How does a small protein grip a surface built mostly of loops, where greasy side chains lie among polar and charged ones? It has to cover the former while compensating the latter for any water they lose. That is the problem posed by this target, the amidotransferase component of a bacterial anthranilate or para-aminobenzoate synthase.

Target sequence: MLLMIDNYDSFTYNLVQYFGELGAEVKVARNDEITVNDIEALAPEFLVVSPGPCTPDKAGISMDVIRSFAGKIPLLGVCLGHQSIAQVYGAKIVQAKKIMHGKTSKVHHCGNNVFAGVNNPVEVTRYHSLVIDQSSLPECLDVTAWTENEKGDLDEIMGVRHKQLNIEGVQFHPESILTEQGHMMLKNFMLNQ

Starting minibinder, 85 residues: GRMTEEEAKAKIREVIDLAEEEYGEEMFYVMFYKEGEDYYLQLEVKVRFDPDDVAEFLEENGFEVERVRLTPDGKYWEHKARLLQ

In silico complex, binder last:
């Protein structure tokens, strides 16, 4: 069973639908309607922290779930969930240079874990006004995906993974129909455990 | 016959371009998804724009608006619309 922590996001159902199409049994709980003890009792095989309209500080139980289950249950963070992972480990979340309103970008990536067998670069949907501040990224997190500027240098972080623990996130939306290979990325999360 | 996924994606990309022209890049958010056999657009436009005008924009571009609501932060009108076959 995969437990989705829903941050009151309109797009959570797309994410639930994608995991369901991959064969997952998905249970959804709102970020203010479940406790750490409830999650322990449910004993999910996977945890996913959804997108949402808020900052990590206002995302209910999301950061407590990350702190409590990192390294115990495979965990994926999407958009707000990605930012919540970064913030738990000490990164700062700042205003993006450009608000991304649902257009796609080419994203370069590490080619493993979530990105195994994924085109490099891959075209992904971005829907966010906040990003991880690159200069604040802690040593325990690797950058797994990024956009590039005109010189080919890292512009914005689009994915992170803990160096030791089985926890990772992506800034973009694999559940968008305009994201290339979104099903493969989510399947990789479930299978690369 | 029913629209192919590639035809739906092309229509959706066209609507993104039209929304940029109508509202400006920083005035809206848009997300597309499939629910059952149908393609849906969720369009969030800044509250300074009249939600009835936004609904008309979507309907003129081949969508049937099913829901309009204020986003939790009060900054956008959220329109859920089904792509007409």

Every structure and binding outcome here is computed; none is measured at the bench. Each candidate makes replacements in the working design, the best binder so far.

## Candidate 1: position 44

Q: Glu44, on the binder's second strand, hydrogen-bonds to target Tyr127. In your opinion, does p.Glu44Asp push predicted affinity up or down?

A: Neither direction, it seems. The shorter aspartate makes no lasting target contact, suggesting that the hydrogen bond is dispensable in this setting. The working design is unchanged.

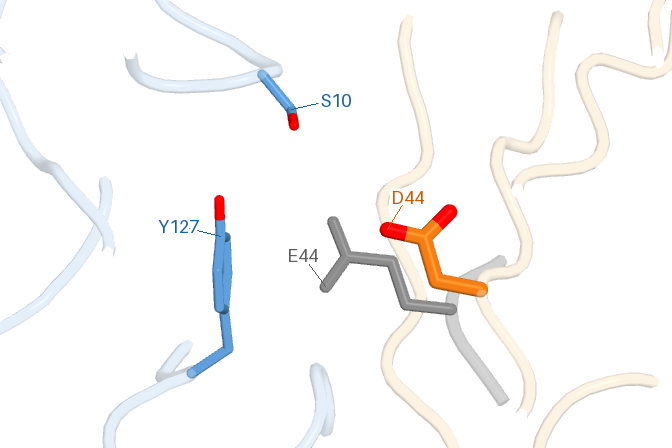
The p.Glu44Asp replacement, with the old side chain gray, the new one orange, and target Ser10 and Tyr127 blue. These views use one predicted model apiece and draw its polar contacts as dashes; the description keeps to bonds found in a majority of the models.

## Candidate 2: positions 20 and 28

Q: Glu20, on the binder's first helix, hydrogen-bonds to target His101 and forms a salt bridge with target Lys103. Phe28, on the first strand, rests against the same histidine. Pick the word for predicted binding with p.Glu20His + p.Phe28Ser: stronger or weaker?

A: Weaker, and the pair is dropped. The complex cannot be modelled reliably, so its contacts are unknown. Losing the negative charge, the phenyl ring or both could be responsible.

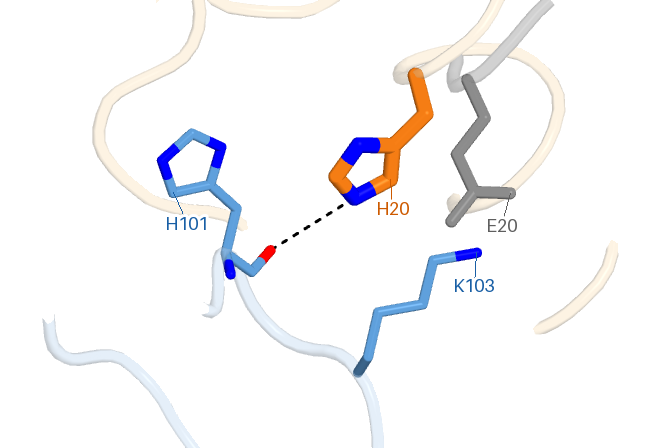
The p.Glu20His replacement with target His101 and Lys103.

## Candidate 3: position 28

Q: Now only binder Phe28, the ring against target His101, changes. Does predicted binding survive p.Phe28Thr intact?

A: No, it weakens, and phenylalanine stays. No dependable arrangement emerges, but a small, branched alcohol is probably a poor substitute for a broad nonpolar face.

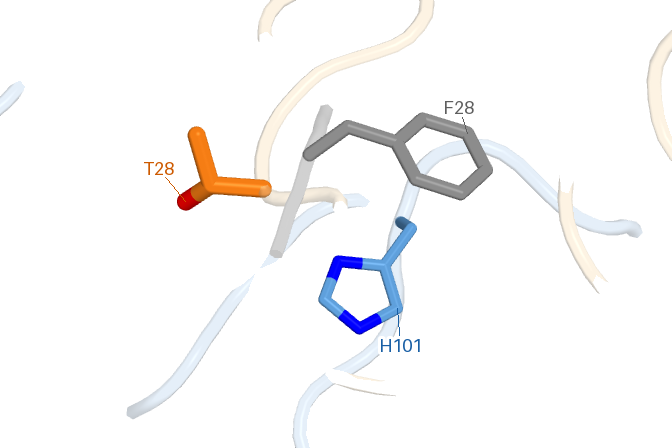
The p.Phe28Thr replacement with target His101.

## Candidate 4: positions 20 and 30

Q: Binder Glu20 engages target His101 and Lys103, while Val30, on the first strand, shares a backbone hydrogen bond with that histidine. Should p.Glu20Thr + p.Val30His go into an affinity-maturation round?

A: No; it is predicted to undermine binding severely, leaving the binder's placement uncertain. A bulky ring may crowd the closely paired backbones, though the loss of glutamate could matter as much.

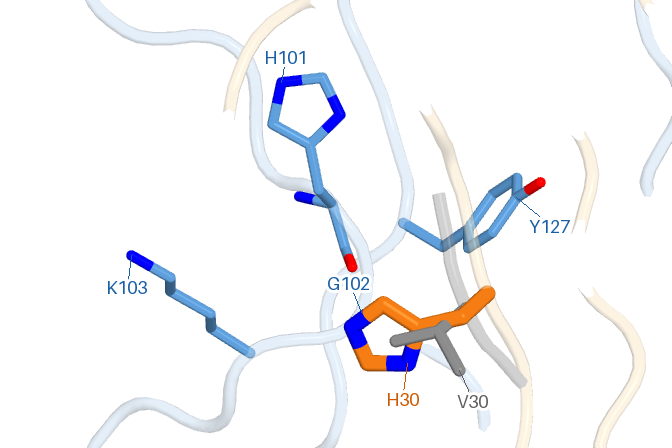
The p.Val30His replacement with target His101, Gly102, Lys103 and Tyr127.

## Candidate 5: positions 25 and 28

Q: Binder Phe28 and Glu25, in the preceding loop, both lean on target His101. Which way would you say p.Glu25Tyr + p.Phe28His moves computed affinity?

A: Far down, and neither replacement is kept. There is no trustworthy structure to inspect. A more polar ring at 28 may be part of the trouble, but its effect cannot be separated from the loop change.

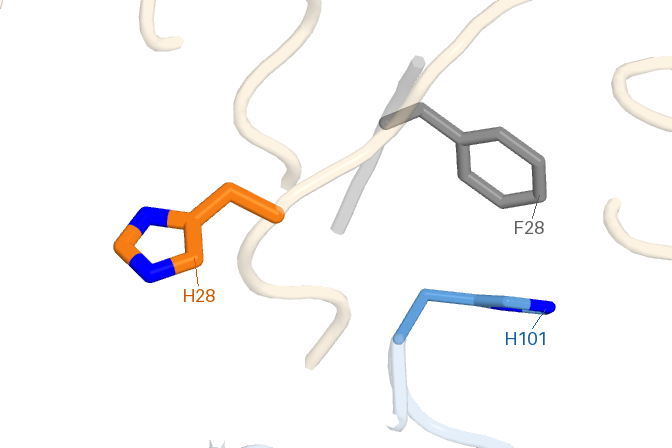
The p.Phe28His replacement, overlaid on the earlier design's pose, with target His101.

## Candidate 6: position 29

Q: Tyr29, on the binder's first strand, lies against target Ile99, Met100, His101 and Tyr127. Is modelled binding with p.Tyr29Met stronger or weaker?

A: Neither; about equal. Methionine retains target His101 and Tyr127, and binder Glu5 now meets target Ile177. A flexible nonpolar chain apparently does enough here, but the working design keeps tyrosine.

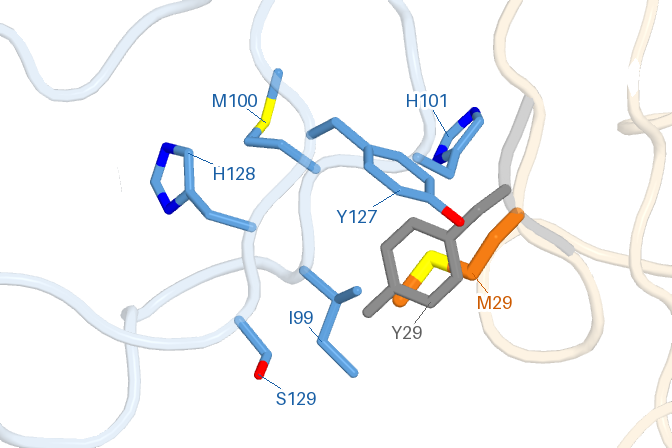
The p.Tyr29Met replacement with target Ile99 to His101 and Tyr127 to Ser129.

## Candidate 7: position 9

Q: Lys9, on the binder's first helix, touches target Ile177 and Leu178. Does binding come through p.Lys9Ala intact in the prediction?

A: No, it weakens, so lysine remains. The new contacts are uncertain. Lysine has a long hydrocarbon stem beneath its charge, which plausibly covers these greasy residues from a distance that alanine cannot span.

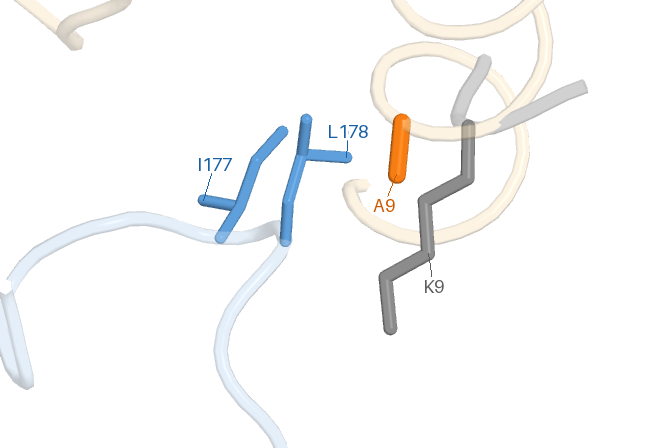
The p.Lys9Ala replacement with target Ile177 and Leu178.

## Candidate 8: positions 25 and 30

Q: Target His101 has binder Glu25 against it and a backbone hydrogen bond to binder Val30. Does p.Glu25Thr + p.Val30Gln belong in a maturation round?

A: No; it is expected to undermine binding, and no convincing complex results. Glutamine may be too long or polar for position 30, or the loop may miss its glutamate.

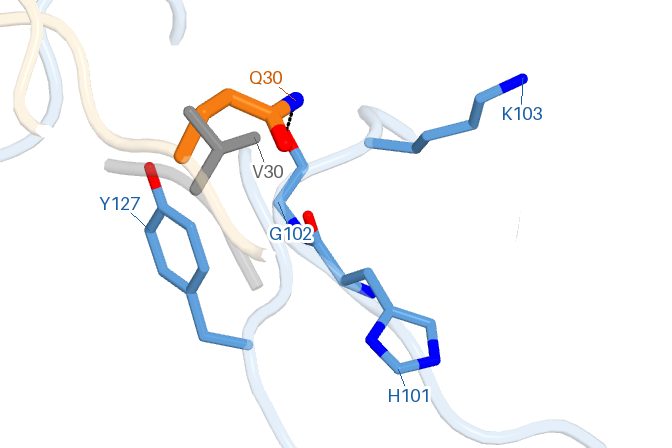
The p.Val30Gln replacement with target His101, Gly102, Lys103 and Tyr127.

## Candidate 9: positions 16 and 29

Q: Ile16, on the binder's first helix, contacts target Lys103, and binder Tyr29 covers target Ile99 to His101 and Tyr127. What is your view of p.Ile16Arg + p.Tyr29Met: predicted affinity up or down?

A: Neither, apparently, and the pair is set aside. Arginine grazes target Gly102, Lys103, Thr104 and Leu178, and methionine only brushes target His101 and Tyr127. Binder Glu20 also lets go of the histidine. These sparser contacts do not explain the even result.

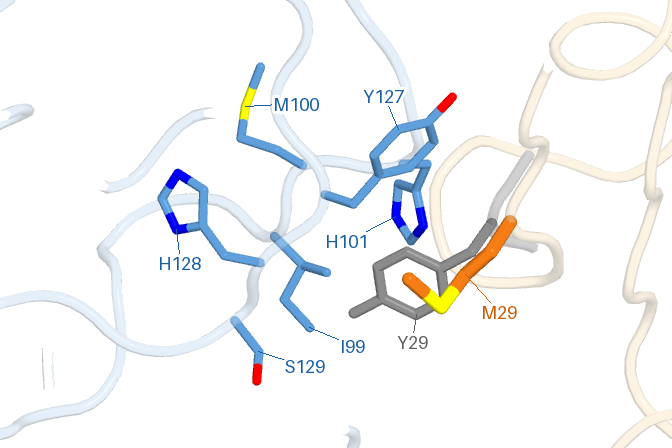
The p.Tyr29Met replacement with target residues including Ile99, His101 and Tyr127.

## Candidate 10: positions 31 and 42

Q: On the binder's first strand, Met31 nestles among target Phe11, Tyr127, His173, Glu175 and Ser176. On its second, Gln42 hydrogen-bonds to target Ser10 and touches Phe11. Choose a word for computed binding with p.Met31Ile + p.Gln42Tyr: stronger or weaker?

A: Neither; about equal, so nothing carries forward. Isoleucine keeps target Phe11, Tyr127 and Ser176, tyrosine rests on target Ser10, and binder Lys9 loses target Ile177. Preserving nonpolar bulk at 31 may suffice, or the two effects may cancel.

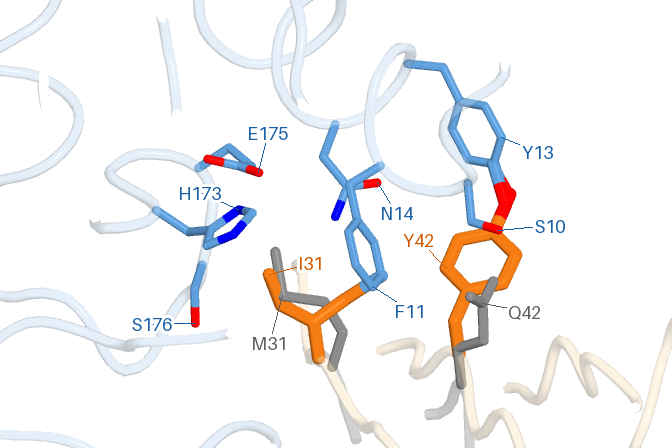
The p.Met31Ile + p.Gln42Tyr replacements with target residues including Ser10, Phe11, His173, Glu175 and Ser176.

## Candidate 11: position 32

Q: Phe32, on the binder's first strand, sits against target Ile177 and Leu178. Does modelled binding survive p.Phe32Arg intact?

A: No, it weakens sharply, and arginine is rejected. The binder cannot be placed with confidence, but a long, charged side chain probably fits badly beside two hydrocarbon residues that offer it no countercharge.

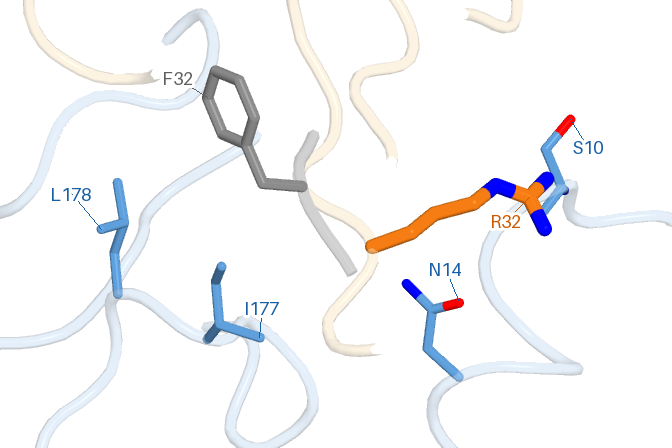
The p.Phe32Arg replacement, overlaid on the earlier design's pose, with target Ser10, Asn14, Ile177 and Leu178.

## Candidate 12: position 33

Q: Next along the binder's strand, Tyr33 meets target Asn14. Should p.Tyr33Phe go into a maturation round?

A: Optional; predicted binding seems unaffected. Phenylalanine meets the same asparagine, which suggests that the hydroxyl adds little. The working design retains Tyr33.

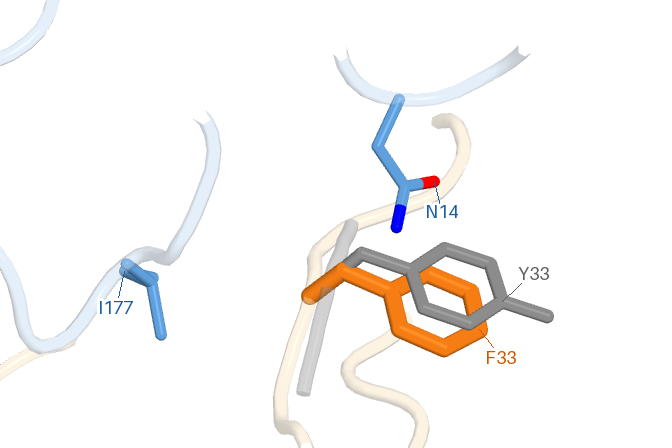
The p.Tyr33Phe replacement with target Asn14 and Ile177.

## Candidate 13: position 29

Q: Binder Tyr29 spreads across target Ile99, Met100, His101 and Tyr127. Would you expect p.Tyr29Gln to send affinity up or down?

A: Neither direction, by the prediction, and tyrosine stays. Glutamine merely skims target His101, so the ring's contacts seem to contribute little in this arrangement.

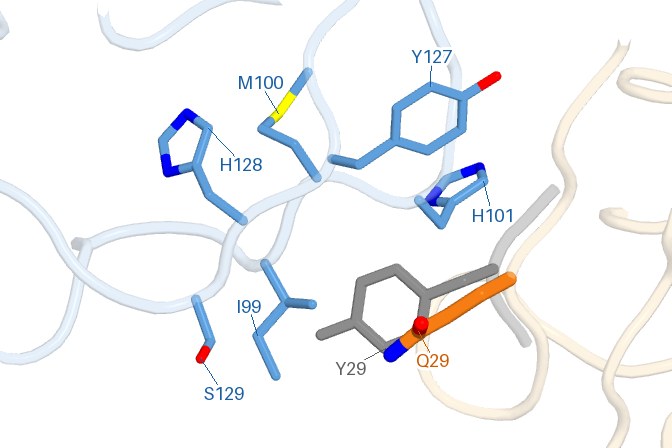
The p.Tyr29Gln replacement with target residues including Ile99, Met100, His101 and Tyr127.

## Candidate 14: position 28

Q: Binder Phe28 lies against target His101, and p.Phe28Tyr adds just a hydroxyl. Is predicted binding stronger or weaker?

A: Weaker, so phenylalanine is retained. Without a reliable complex the cause stays open, but aromaticity alone seems insufficient. Every substitute tried here brings a polar group, which this position may tolerate poorly.

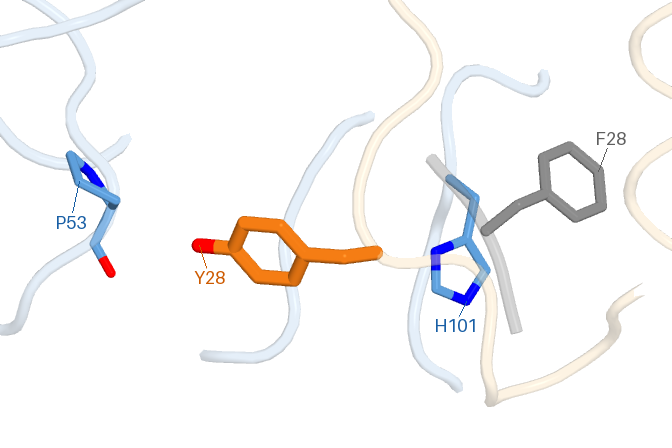
The p.Phe28Tyr replacement with target Pro53 and His101.

## Candidate 15: positions 8 and 29

Q: Ala8, on the binder's first helix, has no persistent target contact; binder Tyr29 touches target Ile99, Met100, His101 and Tyr127. Does computed binding survive p.Ala8Val + p.Tyr29Phe?

A: Yes, and it improves, making this the working design. Val8 also lacks a regular target partner, while Phe29 keeps target Ile99 to His101. Binder Ile12 and Glu35 gain target Ile177 and Tyr13, respectively, while binder Met31 and Gln42 lose target His173 and Phe11. The interface may settle differently, but neither replacement can be credited alone.

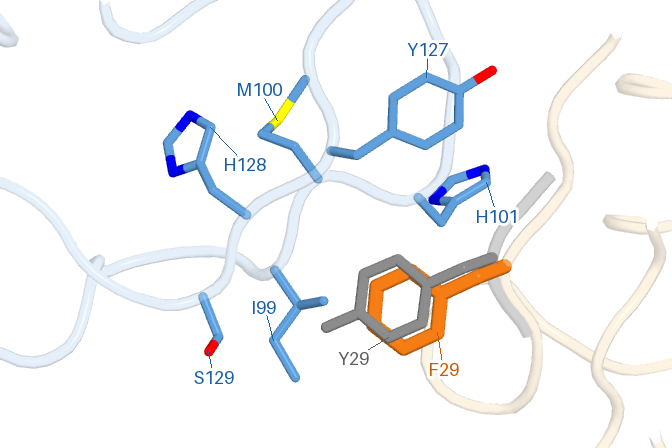
The p.Tyr29Phe replacement with target Ile99 to His101 and Tyr127 to Ser129.

## Candidate 16: position 32

Q: In this working design, binder Phe32 lightly contacts target Asn14, Tyr127 and Ile177. Does p.Phe32Ala earn a place in a maturation round?

A: Yes; it is predicted to boost binding and is carried forward. Ala32 fits against target Ile177, and their backbones hydrogen-bond. Binder Met31 gains target His173 and Ser176, and binder Tyr33 gains target Phe11, although binder Ile12, Ile16 and Glu25 lose contacts. A methyl group probably allows a closer approach than either phenylalanine or arginine.

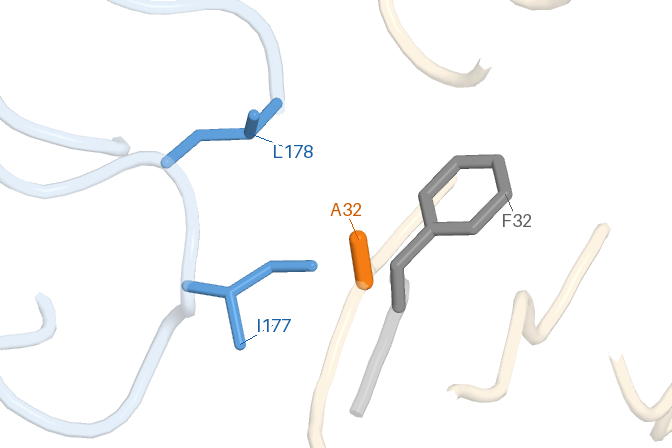
The p.Phe32Ala replacement with target Ile177 and Leu178.

## Candidate 17: position 44

Q: Binder Glu44 still hydrogen-bonds to target Tyr127. I'd welcome your opinion: in the present working design, does p.Glu44Asp push predicted affinity up or down?

A: Up, and it is kept. Aspartate only grazes target Tyr127, while binder Glu25 returns to target His101. The contacts offer little explanation, but a shorter acid, neutral in effect earlier, may suit the altered fit.

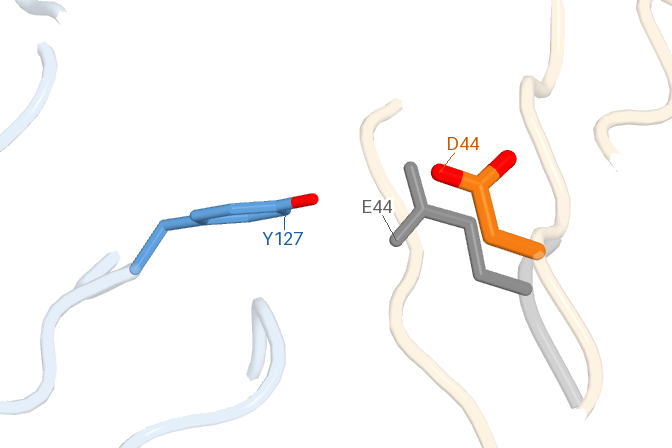
The p.Glu44Asp replacement with target Tyr127.

## Candidate 18: positions 29 and 30

Q: Binder Phe29 now rests on target Ile99, His101 and Tyr127. Binder Val30 shares a backbone hydrogen bond with target His101 and touches Gly102. Pick the word for modelled binding with p.Phe29Tyr + p.Val30Ala: stronger or weaker?

A: Much stronger, and both are adopted. Tyr29 contacts target Ile99, Tyr127, His128 and Ser129, while Ala30 gives up the backbone bond and meets target Lys103. Binder Ile16 touches target Gly102, whose backbone now hydrogen-bonds to binder Glu20. Binder Lys9 gains target Ile177, and binder Glu25 loses a salt bridge to target Lys98. Less bulk at 30 may let the target loop seat differently, though the two replacements are not tested separately here.

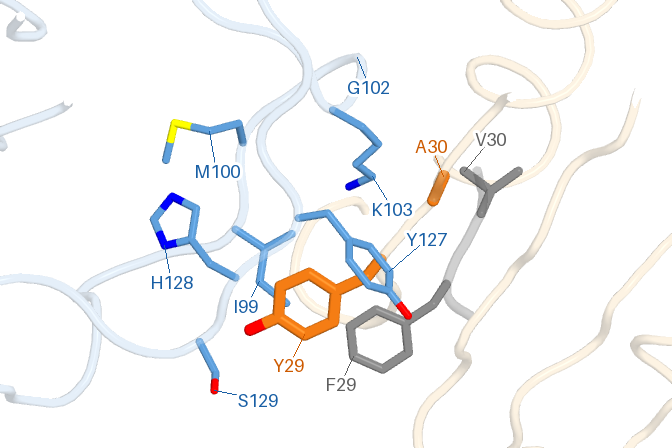
The p.Phe29Tyr + p.Val30Ala replacements with target Ile99, Met100, Gly102, Lys103 and Tyr127 to Ser129.

## What this target wants

Candidate 18 is the best overall, predicted to bind far better than the start, with a confidently modelled interface. It carries p.Ala8Val + p.Val30Ala + p.Phe32Ala + p.Glu44Asp, and position 29 is back to tyrosine.

Final sequence: GRMTEEEVKAKIREVIDLAEEEYGEEMFYAMAYKEGEDYYLQLDVKVRFDPDDVAEFLEENGFEVERVRLTPDGKYWEHKARLLQ

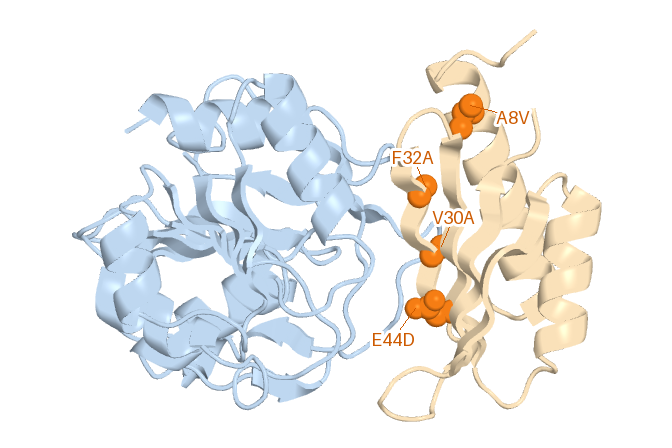
The final complex, with the target pale blue, the binder pale orange and side chains that differ from the start as orange spheres.

The predictions favor a binder whose first strand alternates large and small side chains. Its Tyr29 and Met31 both reach target Tyr127, with the methionine also against target Phe11. Its Ala30 meets target Lys103, and the backbone of its Ala32 hydrogen-bonds to target Ser176 and Ile177. The evidence for smallness is direct at 32 but rests on paired replacements at 30.

Around that core, they favor phenylalanine at 28, which ends up against target Lys103, and lysine's long stem at 9, over target Ile177 and Leu178. Glutamates at 20 and 25 suit the target's His101 to Lys103 loop, although neither is tested alone. Aspartate at 44, finally hydrogen-bonded to target Tyr127, helps only in the later background, while positions 29 and 33 tolerate some variety.

The predictions argue against polar substitutes at 28, trimming position 9 to alanine, arginine at 32 and, less certainly, large polar residues at 30.